# Side-chain requirements for a minibinder against receptor-type tyrosine-protein phosphatase beta

A site built mostly from loops, with hydrophobic side chains lying among charged groups and exposed backbone, poses a double chemical problem. A binder must cover the nonpolar surface while leaving each polar group either a partner or access to water. Here the site belongs to a fibronectin type-III domain of human receptor-type tyrosine-protein phosphatase beta, and the binder is a helical miniprotein of 91 residues. All complexes are modeled, and the binding outcomes drawn from them are predictions rather than measurements.

Target sequence: PEPVKDLTLRNRSTEDLHVTWSGANGDVDQYEIQLLFNDMKVFPPFHLVNTATEYRFTSLTPGRQYKILVLTISGDVQQSAFIEGFTV

Starting binder: SKRLQRYKREASDANVAVIAYLRRNARGEEGERLKRMQRRAFHALHNFLGEDTLEALEELLRAVEELEKALPIPEVREMRRALEGARREMQ

Predicted structure:
């Protein structure tokens, strides 16, 4: 599978990060979104339907930089895209 | 130190497991109360991981101890264990 397109940080606040994307080309069974802080996973991965184009993380810690990872999953294979987001 | 970083990773992994537990099991008003307590521990964890001070760690331990009283599951106990290890390394 291919990574999602146009992964973009749309909004940020003291506790929220909102990301959007365009769906990946090709067959997609589902997406999985991950949030990392200092390279440690800090939320359980979320599985999202293959039509999902956004996700909003809430209740985050102000003033911190996170890495947001969106995995495209098709069968037994996956591909990823990421961006960094920061709370105010 | 390598041991301190290991304890931090173990605590973070335990926190993820607590969140997953609550997503599967928390219901109603009691579930919302537990989620609020977990969110306090989550914020304190990120403050500790970002600031790396004993003061932040002690606040985190207080939050986890209160959560453990309300939710005495292995995942919360593991989080406390790892954080107590981190405290020993920092003292």
């Amino acid at each position: 599978p291919e990574p999602v397109k146009d992964l973009t940080l749309r909004n940020r606040s003291t506790e929220d990060l909102h990301v959007t994307w365009s769906g990946a080309n090709g067959d997609v069974d589902q997406y999985e979104i991950q949030l990392l802080f200092n390279d440690m996973k800090v939320f359980p991965p979320f599985h999202l339907v293959n039509t999902a184009t956004e996700y909003r993380f809430t209740s985050l810690t102000p003033g911190r930089q996170y890495k947001i990872l969106v995995l495209t999953i098709s069968g037994d294979v996956q591909q990823s895209a990421f961006i960094e987001g920061f709370t105010v | 130190s390598k041991r301190l970083q290991r304890y931090k990773r173990e605590a973070s992994d335990a926190n993820v497991a607590v969140i997953a537990y609550l997503r599967r099991n928390a219901r109603g008003e009691e579930g919302e109360r537990l989620k609020r307590m977990q969110r306090r521990a989550f914020h304190a964890l990120h403050n500790f991981l970002g600031e790396d001070t004993l003061e932040a760690l002690e606040e985190l331990l207080r939050a986890v101890e209160e959560l453990e009283k309300a939710l005495p599951i292995p995942e919360v106990r593991e989080m406390r264990r790892a954080l107590e290890g981190a405290r020993r390394e920092m003292q």

Two binder helices form the starting interface. On helix 1, Arg9, Ser12, Val16, Ile19 and Arg23 follow the target loop from Met40 to Pro44. On helix 2, Arg39, Phe42, His46 and Leu49 span a surface that includes target Phe37, Val42 and Ser59 to Thr61, while binder Asn47 and Glu51 make polar contacts with target Arg64. At each step, a script makes one or two replacements in the running best.

Step 1. The variant with V16L and G50A is dropped, as it is predicted to bind worse. In the starting design, binder Val16 rests against target Val42, Phe43 and Pro44, and binder Gly50 only grazes target Phe37 and Arg64. Both replacements add nonpolar volume, but the variant cannot be placed reliably on the target, and neither can be blamed alone.

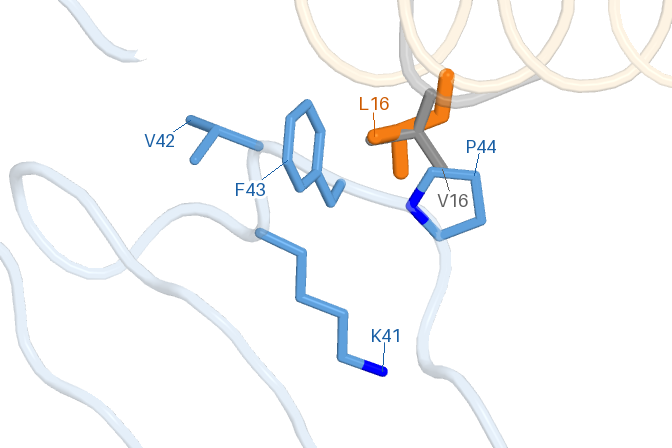
V16L is shown beside target Lys41, Val42, Phe43 and Pro44, with the old side chain gray, the new one orange and target residues blue. Dashes in these pictures mark polar contacts in a single prediction; the text goes by what most predictions agree on, which may be fewer bonds.

Step 2. With A20Y and H46W, the binder likely ranks below the running best. Binder Ala20 lies at the fringe of target Pro44, whereas binder His46 contacts target Val42 and Thr61 and hydrogen-bonds to Tyr66. Two large aromatic groups may crowd the interface, although no dependable complex is available to show this.

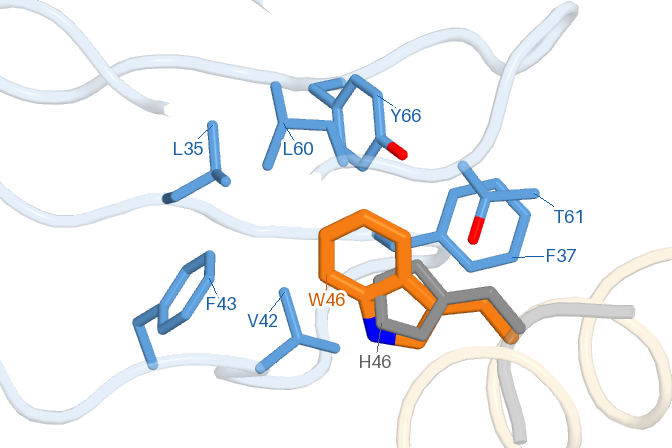
H46W is shown among target Leu35, Phe37, Val42, Phe43, Leu60, Thr61 and Tyr66.

Step 3. According to the prediction, S12R makes the binder worse at holding the target. Binder Ser12 sits against target Met40 and hydrogen-bonds to the backbone of target Lys41. The variant's placement is uncertain, but a plausible inference is that arginine is too long to reproduce this close approach to the main chain.

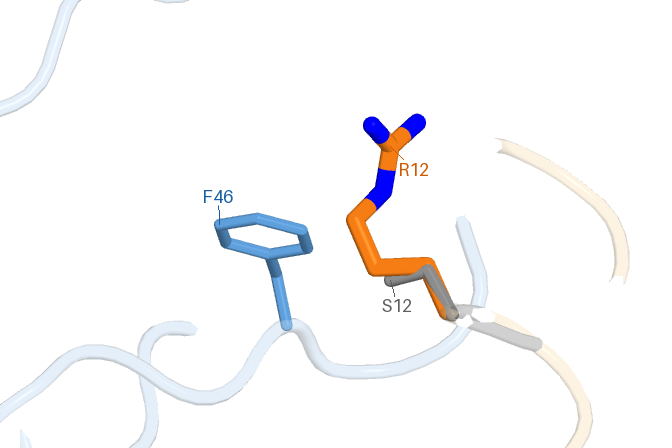
S12R is shown with target Phe46, the old binder laid onto the new pose.

Step 4. The K8W variant is computed to bind worse and is set aside. Lys8, on binder helix 1, has only marginal contact with target Met40, and the tryptophan variant yields no trustworthy binding geometry. So slight an original contact does not explain the loss.

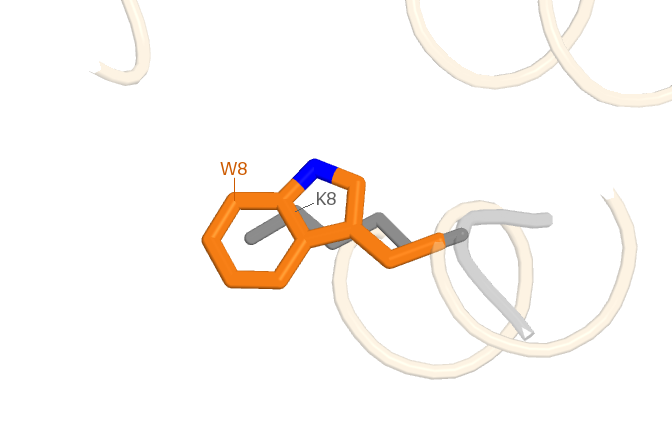
K8W is shown with no target residue close enough to be drawn.

Step 5. With K8A and G50A, the binder is expected to rank above the running best, and both replacements are carried forward. Binder Ala8 remains as peripheral to target Met40 as the lysine. On helix 2, Ala50 now settles against target Phe37 and Arg64, which glycine scarcely reaches. The added methyl group may fill a small gap, and alanine also favors helices more than glycine does, but the gain belongs to the pair.

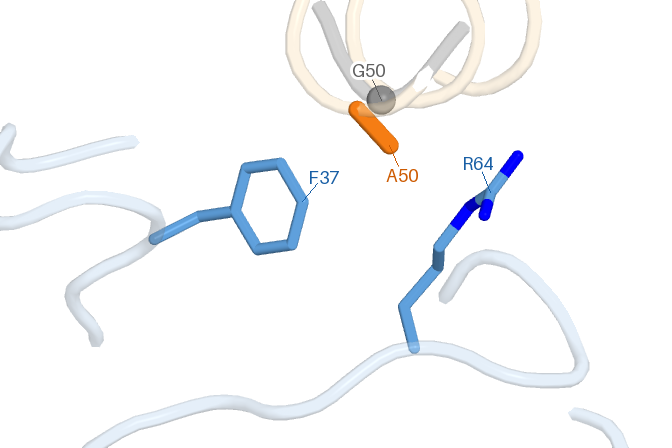
G50A is shown beside target Phe37 and Arg64.

Step 6. In the prediction, N47E weakens the binder's hold on the target. The hydrogen bond from binder Asn47 to target Arg64 becomes a salt bridge. Elsewhere, binder His43 shifts its hydrogen bond from target Thr61 to the Ser59 backbone, and binder Ile19 and Arg39 lose contact with target Phe43 and Ser59, respectively. Since binder Glu51 already pairs with that arginine, a second carboxylate may add too little to offset the rearrangement.

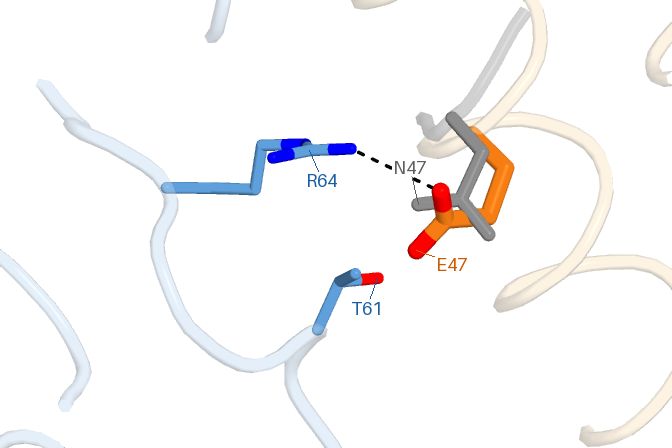
N47E is shown beside target Thr61 and Arg64.

Step 7. The H46V variant is kept as the running best, with far better predicted binding. Binder His46 contacts target Phe37, Val42, Thr61 and Tyr66. Valine retains Phe37 and Thr61 and adds target Arg64, giving up the hydrogen bond to Tyr66. On helix 1, Asn15 gains a hydrogen bond to the backbone of target Val42, and binder Val16 reaches target Lys41. A compact nonpolar side chain probably lets both helices seat more closely while avoiding the cost of burying a polar ring.

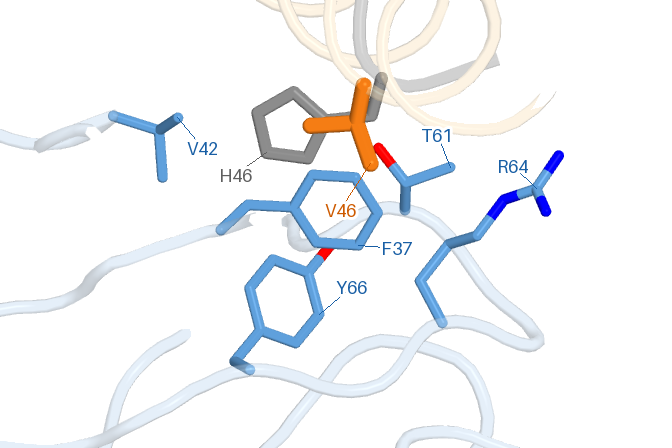
H46V is shown among target Phe37, Val42, Thr61, Arg64 and Tyr66.

Step 8. With A50Y, the binder probably falls below the running best in predicted binding. Binder Tyr50 meets target Phe37 and Arg64 as alanine does, but the salt bridge from binder Glu51 to that arginine disappears. The ring may disturb the charge pair without reaching any new partner.

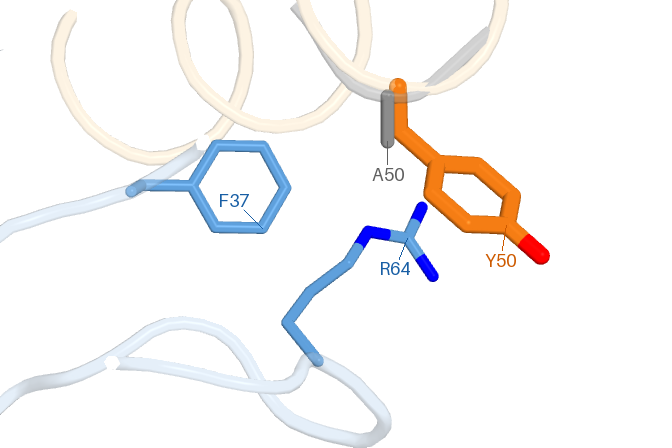
A50Y is shown beside target Phe37 and Arg64.

Step 9. According to the prediction, F42S makes the binder no better or worse at holding the target, so phenylalanine stays. Binder Phe42 lies against target Val42 and Leu60, whereas serine merely brushes target Thr61. Binder His43 gains contact with target Glu15, while helix 1 loses the Asn15 hydrogen bond and the contact of Ile19 with target Phe43. The aromatic ring apparently contributes less than its position suggests.

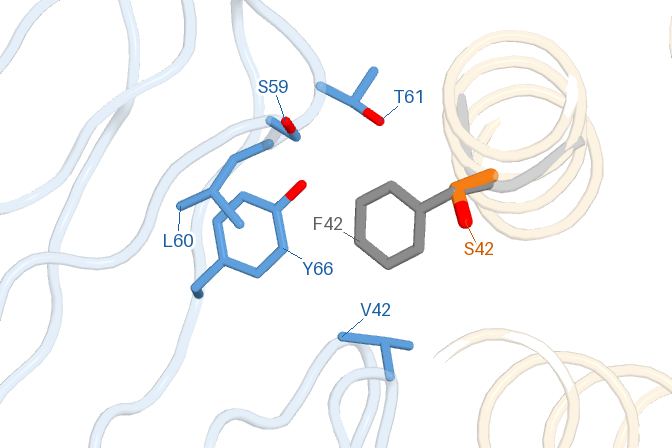
F42S is shown among target Val42, Ser59, Leu60, Thr61 and Tyr66.

Step 10. The A20Y variant is dropped, its modeled binding being probably worse. In the running best, binder Ala20 already rests on target Pro44, and tyrosine finds no additional partner. Binder Arg23 gains contacts with target Phe43 and Phe46, but binder Arg9 leaves target Met40. Bulk near one end of helix 1 may loosen the other end.

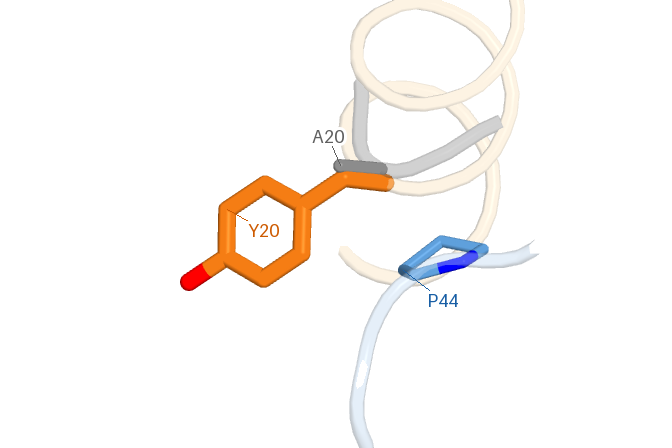
A20Y is shown beside target Pro44.

Step 11. With I19Y, the binder likely ranks below the running best. Either side chain at binder position 19 touches target Phe43 and Pro44. Binder Arg23 and Arg39 gain interactions, but binder Asn15 loses its hydrogen bond to the backbone of target Val42. The broad, rigid ring may fit this loop less well than an aliphatic chain.

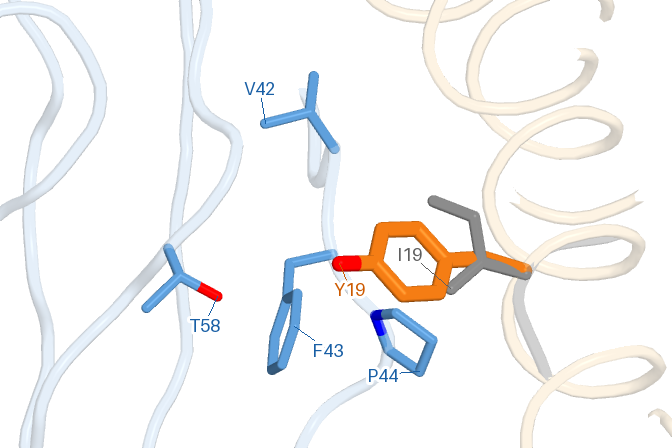
I19Y is shown with target Val42, Phe43, Pro44 and Thr58.

Step 12. By the prediction, V46W makes the binder far worse at holding the target. Binder Trp46 keeps contact with target Phe37 but exchanges Thr61 and Arg64 for Met40 and Val42, on the target loop that helix 1 follows. Binder Ser12 and Asn15 both lose their hydrogen bonds to that loop's backbone, and binder Arg9 loses target Met40. The indole seems to wedge the loop away from helix 1, a reading consistent with step 2.

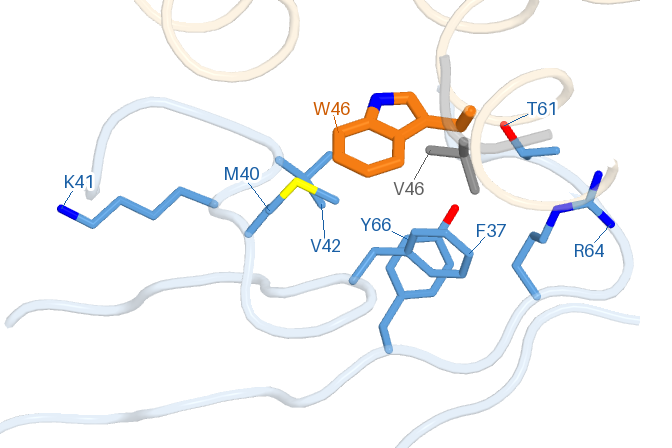
V46W is shown among target Phe37, Met40, Lys41, Val42, Thr61, Arg64 and Tyr66.

Step 13. The variant with F42W and A50L is rejected, with far worse predicted binding. Both replacements enlarge helix 2 residues already in contact: Phe42 with target Val42 and Leu60, and Ala50 with target Phe37 and Arg64. Overfilling is a reasonable suspicion, but no credible bound arrangement emerges and the two effects cannot be separated.

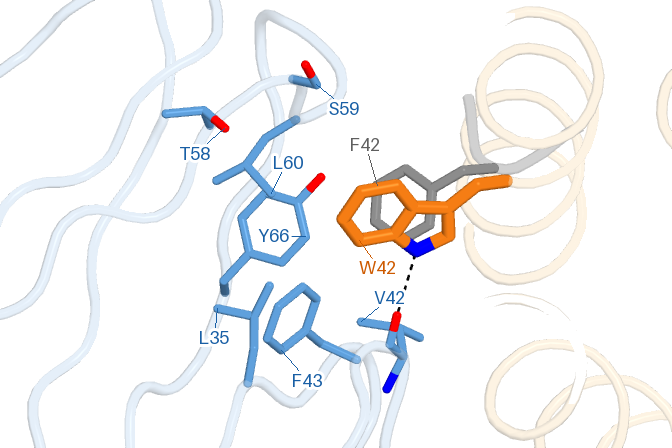
F42W is shown among target Leu35, Val42, Phe43, Thr58, Ser59, Leu60 and Tyr66.

Step 14. With I19M, the binder is predicted to rank slightly above the running best and takes its place. Binder Met19 preserves the contacts with target Phe43 and Pro44. One turn along the helix, Arg23 now hydrogen-bonds to the backbone of target Pro44 and Pro45 and leans on target Phe46. Flexible, unbranched methionine may conform to the loop and let the arginine approach. The Phe46 contact alone is an unlikely explanation, since it also appears in poorer variants such as I19Y.

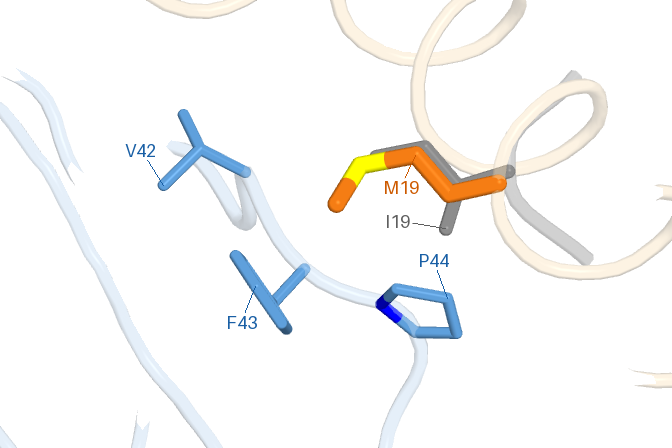
I19M is shown beside target Val42, Phe43 and Pro44.

Step 15. According to the prediction, M19L and F42H together leave the binder far worse at holding the target. Binder Leu19 still meets target Phe43 and Pro44, while binder His42 trades target Leu60 for Phe43 and hydrogen-bonds to the backbone of target Val42. Binder Arg23 loses its hydrogen bond to target Pro44, and binder Arg39 its salt bridge with target Glu15. Branching at position 19, a polar ring amid hydrophobic neighbors, or both could be responsible.

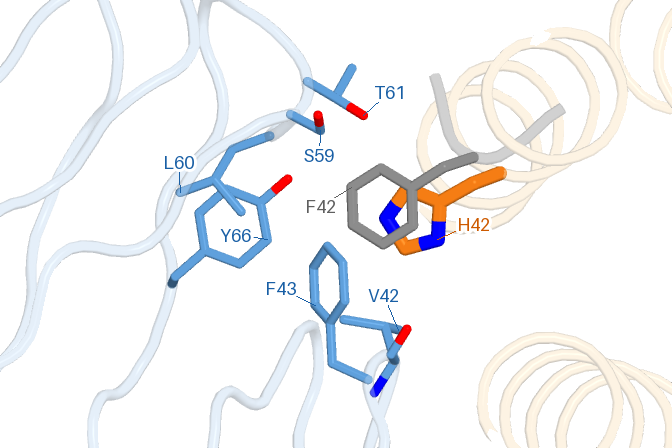
F42H is shown among target Val42, Phe43, Ser59, Leu60, Thr61 and Tyr66.

Step 16. The variant with R9E and M19K is computed to bind far worse and is dropped. Binder Glu9 still touches target Met40, and binder Lys19 still touches target Phe43 and Pro44, but the Arg23 interactions gained in step 14 vanish. Lysine puts a charge against nonpolar surface and may repel binder Arg23, although the charge reversal at position 9 could also contribute.

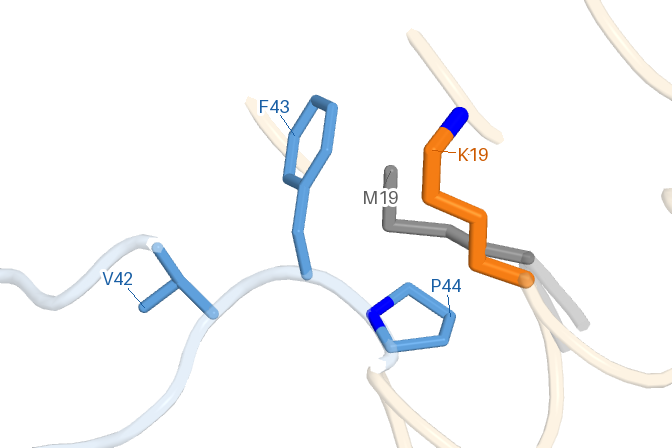
M19K is shown beside target Val42, Phe43 and Pro44.

Step 17. With A17R and F42S, the binder likely ranks alongside the running best, and neither replacement is retained. Binder position 17 makes no persistent target contact as alanine or arginine. Binder Ser42 again gives up target Val42 and Leu60 for a glancing contact with Thr61, and binder Asn15 and Arg23 lose hydrogen bonds to the target backbone. The contacts do not explain why these losses are tolerated, but the result agrees with step 9.

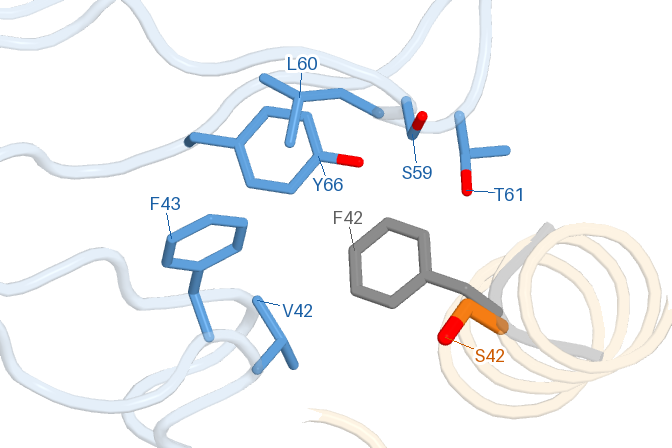
F42S is shown among target Val42, Phe43, Ser59, Leu60, Thr61 and Tyr66.

Step 18. In the prediction, H43Q leaves the binder's hold essentially unchanged, so histidine remains. Binder His43 hydrogen-bonds to the backbone of target Leu60 and adjoins target Thr61. Glutamine keeps both interactions and adds others, including a hydrogen bond to the backbone of target Ser59. Meanwhile, binder Arg39 exchanges its salt bridge with target Glu15 for a hydrogen bond to Ser59, so gains and losses may cancel.

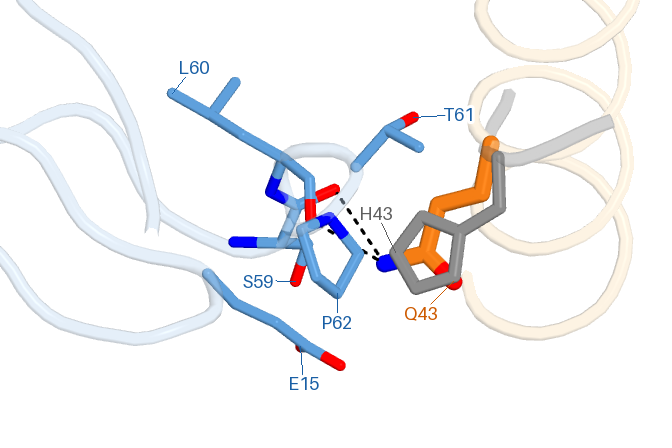
H43Q is shown among target Glu15, Ser59, Leu60, Thr61 and Pro62.

Step 19. The V16L variant is kept, with slightly better predicted binding. Binder Leu16 covers the same target residues as valine, Lys41 through Pro44, while binder Asn15 loses its hydrogen bond to target Val42. The extra carbon may fill the space along the loop well enough to compensate. Leu16 and Ala50, unfavorable together in step 1, now coexist, which suggests that their effect depends on the intervening replacements.

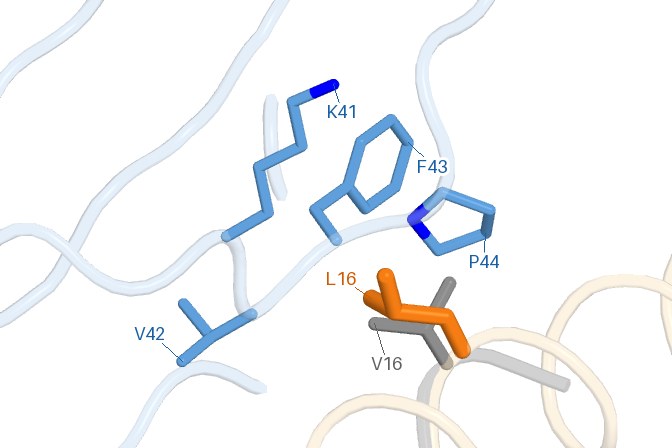
V16L is shown beside target Lys41, Val42, Phe43 and Pro44.

The overall best design carries K8A, V16L, I19M, H46V and G50A. It is predicted to bind far better than the starting design, and its interface is modeled with confidence.

Final binder: SKRLQRYAREASDANLAVMAYLRRNARGEEGERLKRMQRRAFHALVNFLAEDTLEALEELLRAVEELEKALPIPEVREMRRALEGARREMQ

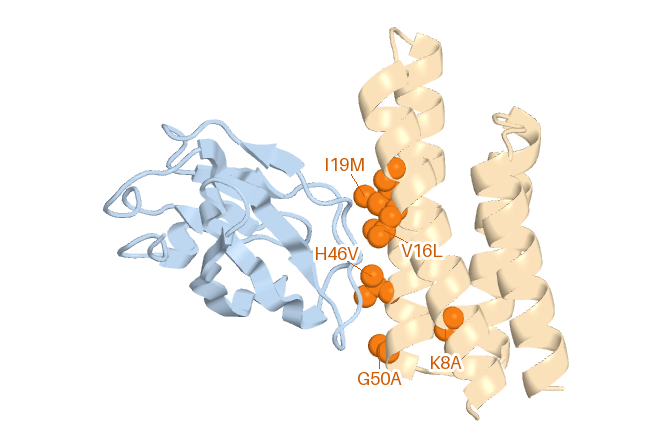
The whole final complex is shown with the target pale blue, the binder pale orange and the side chains that differ from the start as orange spheres.

On binder helix 2, the predictions favor small nonpolar side chains facing target Phe37 and Arg64. Valine at position 46 gives the largest single gain, even at the price of a hydrogen bond, and alanine suits position 50, although its benefit is never isolated. Beside them, neutral Asn47 with charged Glu51 is preferred to two carboxylates at target Arg64. Binder position 43 accepts histidine or glutamine as a partner for the target backbone, and position 42 tolerates serine in place of phenylalanine.

On binder helix 1, the predictions favor aliphatic side chains over target Phe43 and Pro44, with slight preferences for leucine at position 16, in the final background, and methionine at position 19. These are flanked by Ser12 and Arg23, which hydrogen-bond to the backbone of the target loop.

The predictions chiefly disfavor large side chains where the fit is already close: tryptophan at binder position 46, arginine at 12, tyrosine at 19, and probably tyrosine at 20 and 50. Tryptophan also fares poorly at the peripheral position 8. Lysine at 19 and histidine or tryptophan at 42 are suspect, but occur only in paired replacements. Overall, the modeled site prefers a closely fitted, largely aliphatic surface that keeps the surrounding polar partners within reach.